# Substitutions in a minibinder against glutaredoxin arsenate reductase

The target is glutaredoxin arsenate reductase: MQPKTRVLFLCTGNSCRSQMAEGFARALRPHDIEAFSAGVVRHGLNPLAVRTMAEAGVDISGQASKTVEELPMQEFDVIVTLCGHANENCPYFPGKARRVHAGFDDPPALARDARTEEEALGHYRRVRDEIKAFVLGFPGASAGGGGTD

The starting binder is: DNERRLENYREDFEFYIEIMARLGDGELQERFYRLYEEFKSADPDDADEIYARLWLEWDDYFERNQ

The two are predicted to dock like this:
Amino acid sequence: MQPKTRVLFLCTGNSCRSQMAEGFARALRPHDIEAFSAGVVRHGLNPLAVRTMAEAGVDISGQASKTVEELPMQEFDVIVTLCGHANENCPYFPGKARRVHAGFDDPPALARDARTEEEALGHYRRVRDEIKAFVLGFPGASAGGGGTD
Amino acid sequence: DNERRLENYREDFEFYIEIMARLGDGELQERFYRLYEEFKSADPDDADEIYARLWLEWDDYFERNQ
């Protein structure tokens, strides 16, 4: 009986990046991570995030956008913020959890300037793959050692 | 799966329509309500595209009202 690490992934709207991270953690790390996600606002699950995650073999269509207040618990082992490097637009979740900041570009924001659907999807796919790599390496190859990048 | 996905969509529709009513934005509320009527009559496969239109309308509203 091995307890899982309870990880909360945060971004502003809980619509894309944190949903992707939750999805990959559930699909690729089911034995050692119990994954959740939330945001400051309930922005809705982004349909292109669902589509591009499905292209990678991960079905997140049943996940939901939610605020931190809507989470079923308020205690986590690790809190990962996925918002951009400035951090001013990312929720702060108080408590004793270990905190990791791993900022990623915001695919919906990048896609607003896209001239075609394929260009928009390119932004989602790139960030998806970056988040996948992050989740696969989390918390590094050794247990819990390197959370200060 | 389809059932949870469609339930989540419905909850978001109702949530956003309620917000528009509280903010007094009657025109946007009417557009969301019409879109919700389309959603309720759609096959599950078409429901994804209808929700995508709601998501974009909401995103646009959110950006304008920052």
């Amino acid at each position: 009986m091995q307890p899982k690490t309870r990880v909360l992934f945060l971004c502003t709207g809980n619509s894309c990046r944190s949903q992707m991270a939750e999805g990959f953690a559930r699909a690729l790390r089911p034995h050692d991570i119990e994954a959740f996600s939330a945001g400051v606002v309930r922005h809705g699950l982004n349909p292109l995030a669902v589509r591009t995650m499905a292209e990678a073999g991960v079905d997140i269509s049943g996940q939901a956008s939610k605020t931190v207040e809507e989470l079923p618990m308020q205690e986590f082992d690790v809190i990962v913020t996925l918002c951009g490097h400035a951090n001013e637009n990312c929720p702060y979740f108080p408590g004793k959890a270990r905190r990791v900041h791993a900022g990623f570009d915001d695919p919906p924001a990048l896609a607003r300037d896209a001239r075609t659907e394929e260009e928009a999807l390119g932004h989602y796919r790139r960030v998806r793959d970056e988040i996948k790599a992050f989740v696969l390496g989390f918390p590094g190859a050794s247990a819990g050692g390197g959370g200060t990048d | 799966d389809n059932e949870r996905r469609l339930e989540n969509y419905r909850e978001d529709f109702e949530f956003y329509i309620e917000i528009m009513a509280r903010l007094g934005d009657g025109e946007l509320q009417e557009r969301f309500y019409r879109l919700y009527e389309e959603f309720k009559s759609a096959d599950p496969d078409d429901a994804d595209e209808i929700y995508a239109r709601l998501w974009l309308e909401w995103d646009d509203y959110f950006e304008r009202n920052q």

All structures and binding effects described here are computed predictions, not measurements.

## Trial 1: Asn8→Phe + Glu63→Thr

Against the target, the Asn8→Phe + Glu63→Thr variant is predicted to perform far worse than the starting binder, which remains the working design. Asn8, on binder helix 1, hydrogen bonds to the backbone of target Gly62 and Gln63, while Glu63, on binder helix 3, forms a salt bridge with target Arg112. Phenylalanine lacks the amide and threonine lacks the charge, so either could be responsible. The variant has no reliable bound structure to settle it.

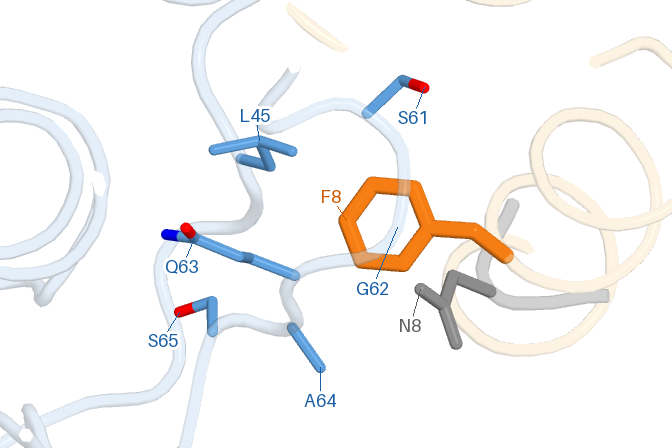
Asn8→Phe near target Gly62 and Gln63, with the old side chain gray, the new one orange and target residues blue. Each close-up shows one of several predicted models, with close polar atoms joined by dashes; the text follows the consensus of the predictions, so the two can differ.

## Trial 2: Phe15→Trp + Tyr16→Asp

Should Phe15→Trp + Tyr16→Asp be made, recognition of the target is expected to deteriorate sharply. On helix 1, Phe15 rests against target Arg42, and Tyr16 hydrogen bonds to the target backbone from Arg42 to Gly44. The variant cannot be placed with confidence, but aspartate is probably too short to reach that loop and, when charged, cannot donate a hydrogen bond. Neither substitution is kept.

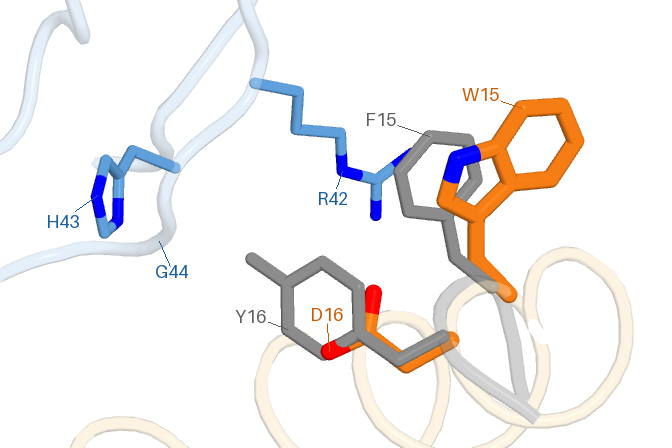
Phe15→Trp + Tyr16→Asp laid onto the working design's pose, beside target Arg42, His43 and Gly44.

## Trial 3: Trp55→Asn

In mutant Trp55→Asn, predicted target binding is greatly diminished. Trp55, on helix 3, touches target Ser15, His43, Gly44, Asn46, Pro47 and Pro108, and hydrogen bonds to the backbone of His43 and Gly44. No dependable complex emerges with asparagine, which presumably cannot fill the space the rings occupy. As the only change, it marks binder position 55 as important, and the working design keeps its tryptophan.

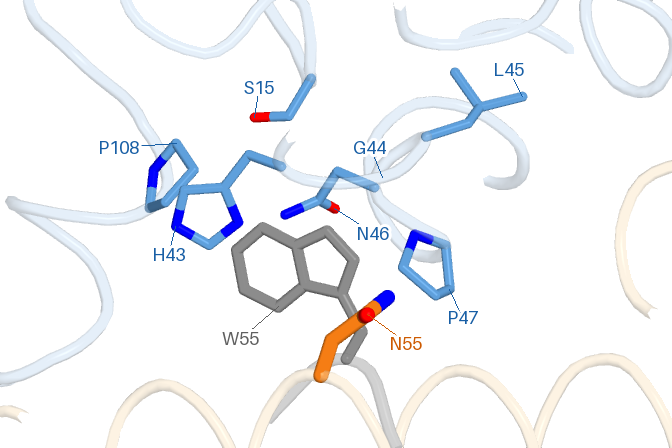
Trp55→Asn laid onto the working design's pose, among target Ser15, His43 to Pro47, and Pro108.

## Trial 4: Glu11→His + Ala52→Ser

The Glu11→His + Ala52→Ser variant shows poorer predicted binding and is dropped. On helix 1, Glu11 only grazes target Arg42, whereas His11 lies against it and hydrogen bonds to it. On helix 3, Ser52 meets target Pro47 as alanine does. The contacts alone do not explain the loss. Removing a negative charge near arginine may cost something, as may putting a hydroxyl against a nonpolar proline ring.

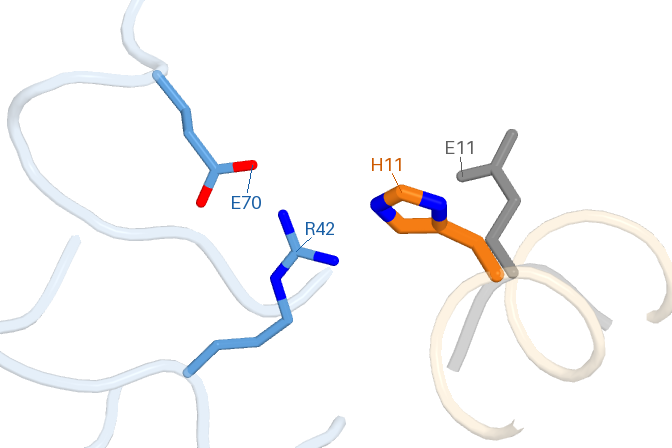
Glu11→His with target Arg42 and Glu70.

## Trial 5: Arg5→Lys + Asn8→Gln + Asp59→Tyr + Phe62→Asp

The binder is altered by Arg5→Lys + Asn8→Gln + Asp59→Tyr + Phe62→Asp. Its modelled grip is thereby loosened severely, and the working design stands. Besides Asn8, this replaces binder Arg5, which touches target Ser61, and two helix 3 residues. Asp59 hydrogen bonds to target His43 and pairs with target Arg112, and Phe62 covers target Val41 and His43. With four changes and no trustworthy pose, the blame cannot be divided.

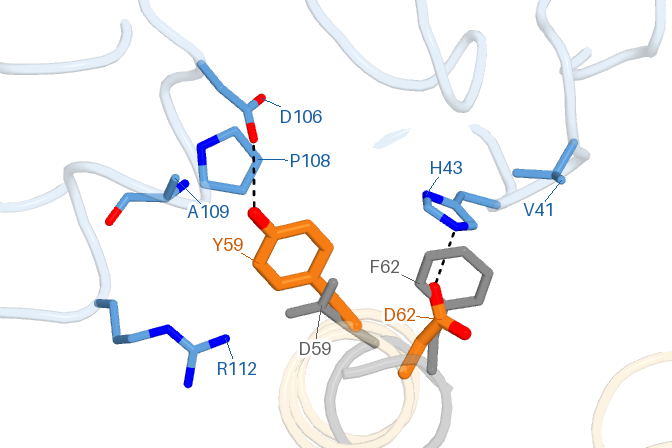
Asp59→Tyr + Phe62→Asp near target Val41, His43, Asp106 and Arg112.

## Trial 6: Leu56→Phe

Following Leu56→Phe, the complex with the target is predicted to be more stable. Leu56, on helix 3, makes no consistent contact, but phenylalanine reaches Leu48 on a target helix. The larger ring probably buries more nonpolar surface. Binder Asp59 sits less snugly against target His43, although their hydrogen bond survives. Phe56 joins the working design.

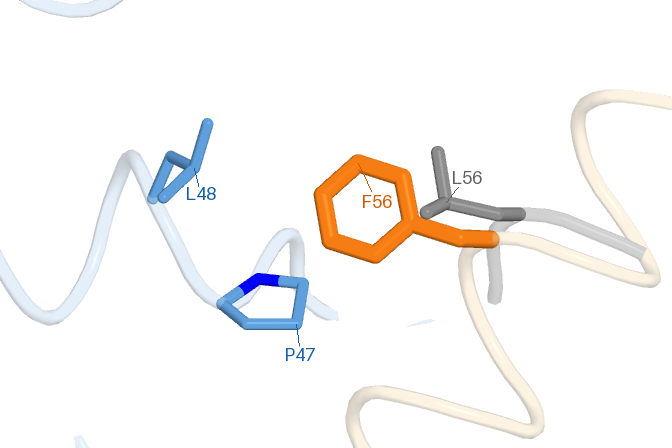
Leu56→Phe beside target Pro47 and Leu48.

## Trial 7: Asn8→Gln + Phe56→Tyr + Asp59→Asn + Glu63→Leu

Against the target, the Asn8→Gln + Phe56→Tyr + Asp59→Asn + Glu63→Leu variant is computed to perform far worse than the working design. Its placement is uncertain, so only the old contacts offer clues. Both acids that pair with target Arg112 become neutral, the ring against target Leu48 gains a hydroxyl, and the amide at binder position 8 moves one carbon farther out. Any of these could hurt, and none is kept.

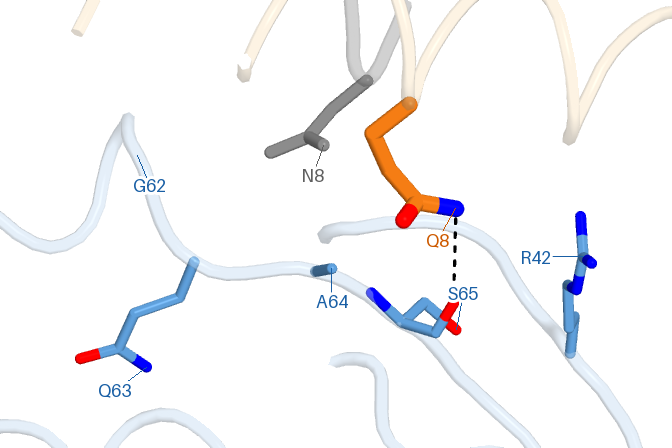
Asn8→Gln near target Arg42 and Gly62 to Ser65.

## Trial 8: Glu11→Asn + Phe15→Met + Asp59→Ser + Phe62→Ile

Should Glu11→Asn + Phe15→Met + Asp59→Ser + Phe62→Ile be made, predicted recognition deteriorates greatly. Binder Asn11 and Met15 meet target Arg42 much as their predecessors do, and binder Ile62 still touches target His43. Ser59, however, loses both the hydrogen bond to His43 and the salt bridge to target Arg112, and binder Trp55 no longer presses on His43. Position 59 is the leading suspect, though it is not isolated. The set is discarded.

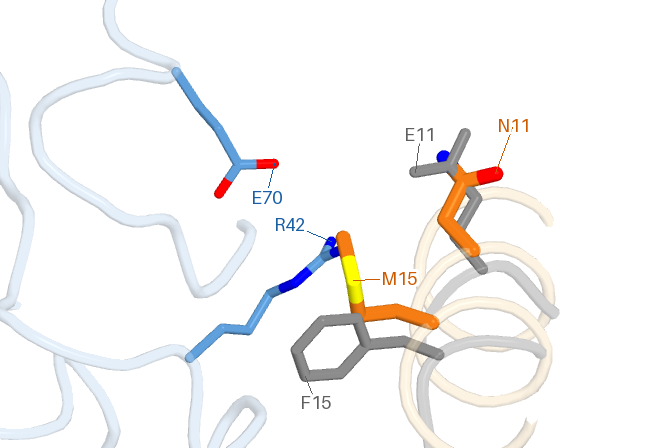
Glu11→Asn + Phe15→Met with target Arg42 and Glu70.

## Trial 9: Asp59→Asn

In mutant Asp59→Asn, computed target binding is diminished. Asparagine keeps the hydrogen bond to target His43 but loses the salt bridge to target Arg112, and binder Glu63 stops lying against that arginine. A new hydrogen bond from binder Trp58 to the His43 backbone does not make up the difference. Since the two side chains are nearly the same size, the charge seems to matter. Asp59 stays.

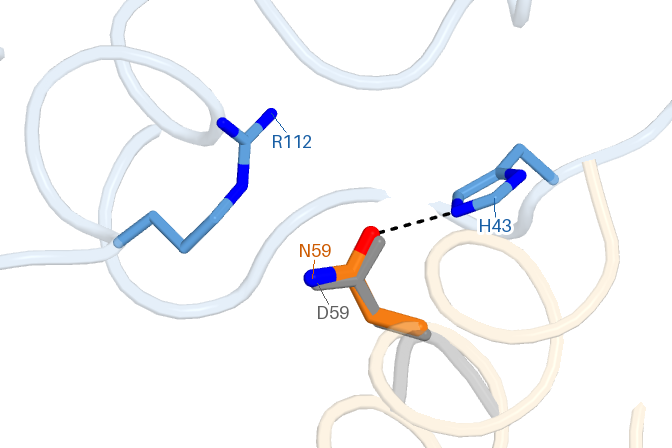
Asp59→Asn with target His43 and Arg112.

## Trial 10: Phe15→Asn + Asp45→Ala + Trp55→Tyr + Trp58→Tyr

The Phe15→Asn + Asp45→Ala + Trp55→Tyr + Trp58→Tyr variant shows better predicted binding. Tyr55 trades tryptophan's backbone hydrogen bonds for bonds to target Ser15 and Asn46, and lies along the target from His43 to Pro47. A ring tipped with a hydroxyl plausibly suits this partly polar site, supplying the bulk that asparagine lacks. Binder Tyr58 stays against target His43 without tryptophan's hydrogen bond, and binder Tyr51 now meets target Pro47.

Elsewhere on the binder, Asn15 only brushes target Arg42, and position 45 makes no steady contact before or after. Binder Tyr16 loses its bond to target Gly44, and Asp59 its salt bridge to target Arg112, so that pairing can apparently be outweighed. No single substitution can take the credit, and all four enter the working design.

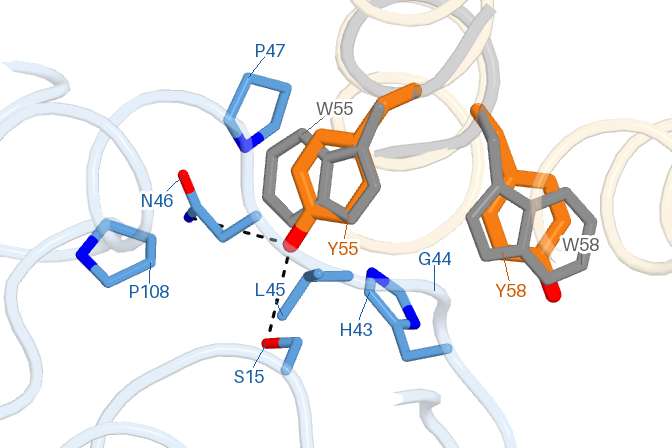
Trp55→Tyr + Trp58→Tyr among target Ser15, His43 to Pro47, and Pro108.

## Trial 11: Arg4→Ile + Glu11→Val + Tyr16→Arg + Glu63→Met

The binder is altered by Arg4→Ile + Glu11→Val + Tyr16→Arg + Glu63→Met, and its predicted grip is much loosened. Ile4 makes fuller contact with target Gly62, but two salt bridges disappear: the one Glu11 now makes with target Arg42, and the one from Glu63 to target Arg112.

Arg16 retains a bond to the backbone of target His43, and Met63 touches that residue. Yet the histidine loses its contacts with the rings of binder Tyr16, Tyr55 and Tyr58, and its hydrogen bond with binder Asp59. These losses probably add up, and the working design is unchanged.

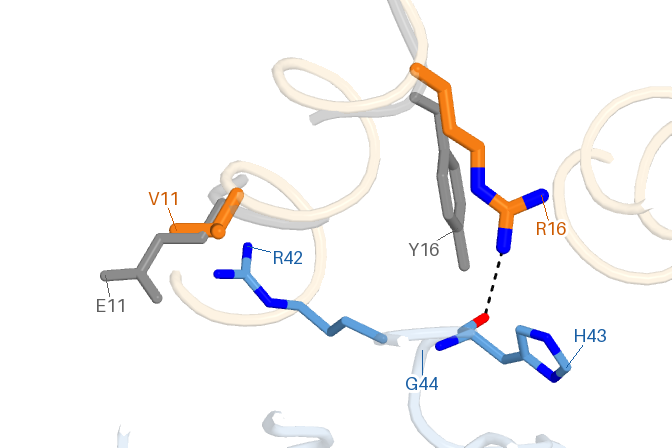
Glu11→Val + Tyr16→Arg beside target Arg42, His43 and Gly44.

## Trial 12: Ala52→Met + Tyr55→Met

Following Ala52→Met + Tyr55→Met, the modelled complex is far less stable, with no convincing bound arrangement. Methionine at binder position 55 offers neither a flat ring nor a hydroxyl for target Ser15 and Asn46. At position 52, where alanine already touches target Pro47, a long side chain may crowd the interface. Both are rejected.

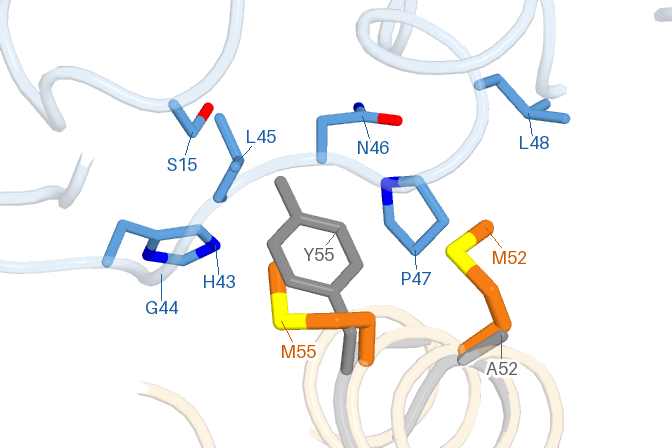
Ala52→Met + Tyr55→Met laid onto the working design's pose, near target Ser15 and His43 to Leu48.

## Trial 13: Asn8→Ser + Phe62→Met

Against the target, the Asn8→Ser + Phe62→Met variant is expected to perform far worse than the working design. Ser8 skims target Gln63 and Ala64 and makes none of asparagine's backbone hydrogen bonds, likely because it is too short. Met62 hardly reaches target His43, and binder Tyr55 fits less closely against target Ser15. Binder Asp59 regains its salt bridge to target Arg112, but that is not enough, and the pair is dropped.

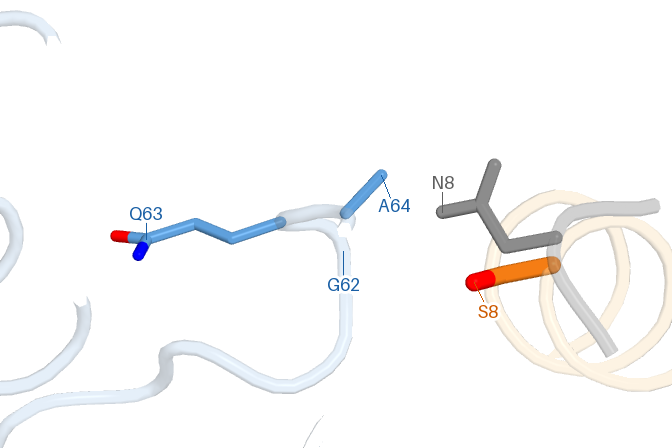
Asn8→Ser with target Gly62, Gln63 and Ala64.

## Trial 14: Asn15→Trp + Tyr55→Leu + Tyr58→His + Asp59→Gln

Should Asn15→Trp + Tyr55→Leu + Tyr58→His + Asp59→Gln be made, recognition is predicted to deteriorate steeply. Three binder partners of target His43 change at once, and the new contacts cannot be modelled reliably. Losing the aromatic ring at position 55 is a plausible cause, in line with the asparagine and methionine variants, though the other substitutions may contribute. Nothing carries forward.

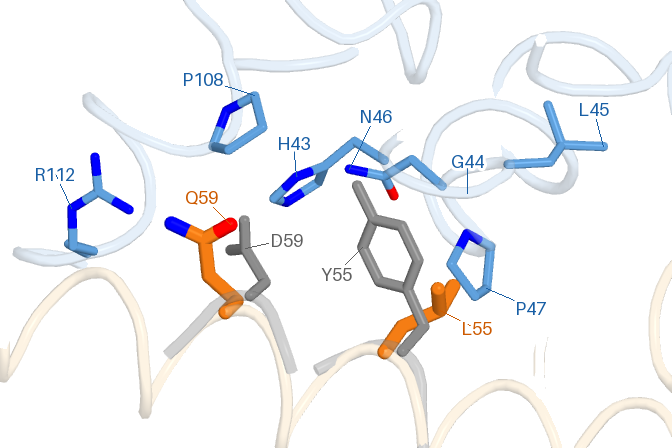
Tyr55→Leu + Asp59→Gln laid onto the working design's pose, near target His43 to Pro47, Pro108 and Arg112.

## Trial 15: Asn8→Arg + Tyr58→Lys

In mutant Asn8→Arg + Tyr58→Lys, predicted target binding is heavily diminished, and no clear binding mode remains. Long, flexible cations replace the compact amide at target Gly62 and Gln63 and the ring against target His43. Both can donate hydrogen bonds, but their shapes probably fit these sites poorly. The working design keeps Asn8 and Tyr58.

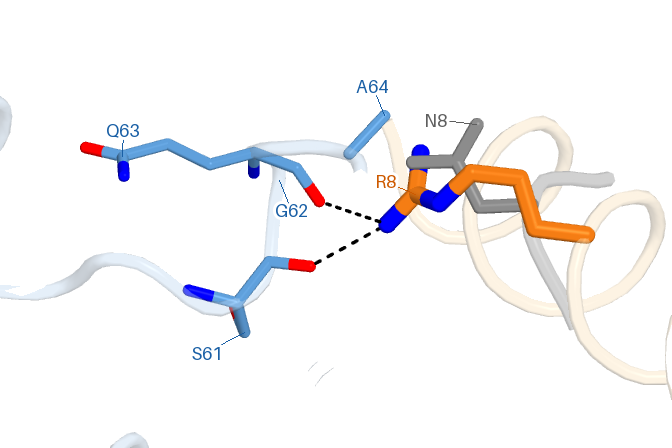
Asn8→Arg beside target Ser61 to Ala64.

## Trial 16: Asp12→Leu + Tyr16→Ser + Tyr58→Leu + Phe62→Ser

The Asp12→Leu + Tyr16→Ser + Tyr58→Leu + Phe62→Ser variant shows much poorer computed binding and is set aside. On helix 1, Leu12 touches target Gly44 but gives up aspartate's salt bridge to target Arg42. Binder Ser16 and Leu58 make no lasting contact, and Ser62 scarcely meets target His43. Binder Asp59 recovers its pairing with target Arg112 while losing its bond to His43. Stripping three rings from around that histidine likely compounds the loss at Arg42.

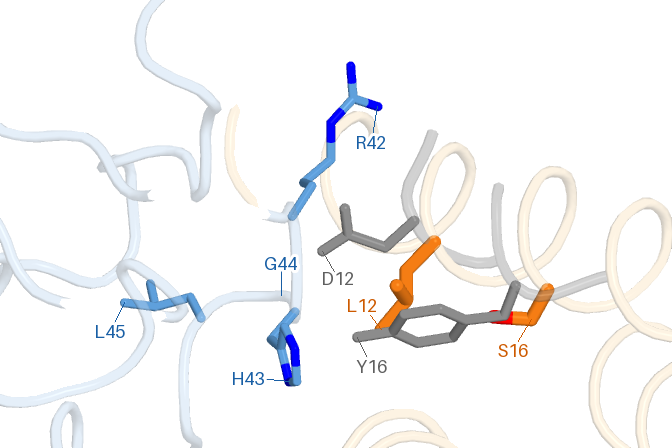
Asp12→Leu + Tyr16→Ser along target Arg42 to Leu45.

## Trial 17: Asp46→Glu + Phe62→Tyr

The binder is altered by Asp46→Glu + Phe62→Tyr. Its predicted grip on the target is thereby tightened, and both substitutions are kept. Binder position 46 has no steady target contact with either acid. Tyr62 rests against target His43 as phenylalanine does, with no new hydrogen bond to the target. The gain may come from binder Asp59, which regains its salt bridge to target Arg112 while still bonding to His43, but neither substitution is tested alone.

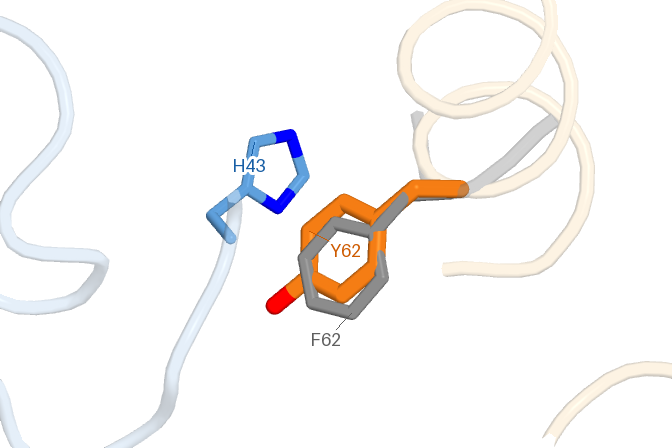
Phe62→Tyr beside target His43.

## The final design and what this target wants

The best design overall comes from trial 17 and is predicted to bind far better than the start. It carries Phe15→Asn + Asp45→Ala + Asp46→Glu + Trp55→Tyr + Leu56→Phe + Trp58→Tyr + Phe62→Tyr, and its interface is modelled with confidence.

Its sequence is: DNERRLENYREDFENYIEIMARLGDGELQERFYRLYEEFKSADPAEADEIYARLYFEYDDYYERNQ

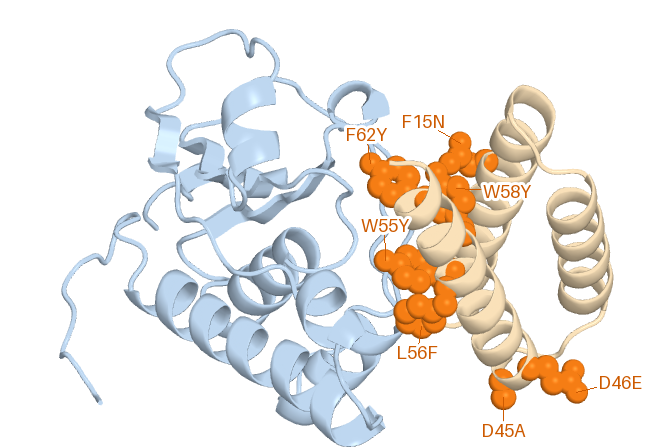
The whole final complex, with the target pale blue, the binder pale orange and side chains that differ from the start as orange spheres.

The predictions favor aromatic side chains around the target stretch from His43 to Leu48. Binder position 55 is central: tryptophan serves, and the best design uses tyrosine, which hydrogen bonds to target Ser15 and Asn46. Rings at binder positions 16, 58 and 62 surround target His43, while binder Tyr51 bonds to the backbone of target Leu45. Small Ala52 sits on target Pro47, and Phe56, the only gain shown by a lone substitution, covers target Pro47 and Leu48.

Around that core, they favor binder Asn8 for the backbone of target Gly62 and Gln63, Asp12 for target Arg42, and Asp59 and Glu63 for target Arg112. They disfavor a nonaromatic residue at position 55, removing the rings around target His43, neutralizing those acids, and replacing Asn8 with a shorter or longer side chain. Only the cautions about positions 55 and 59 have support from single substitutions; the rest are inferred from combined changes.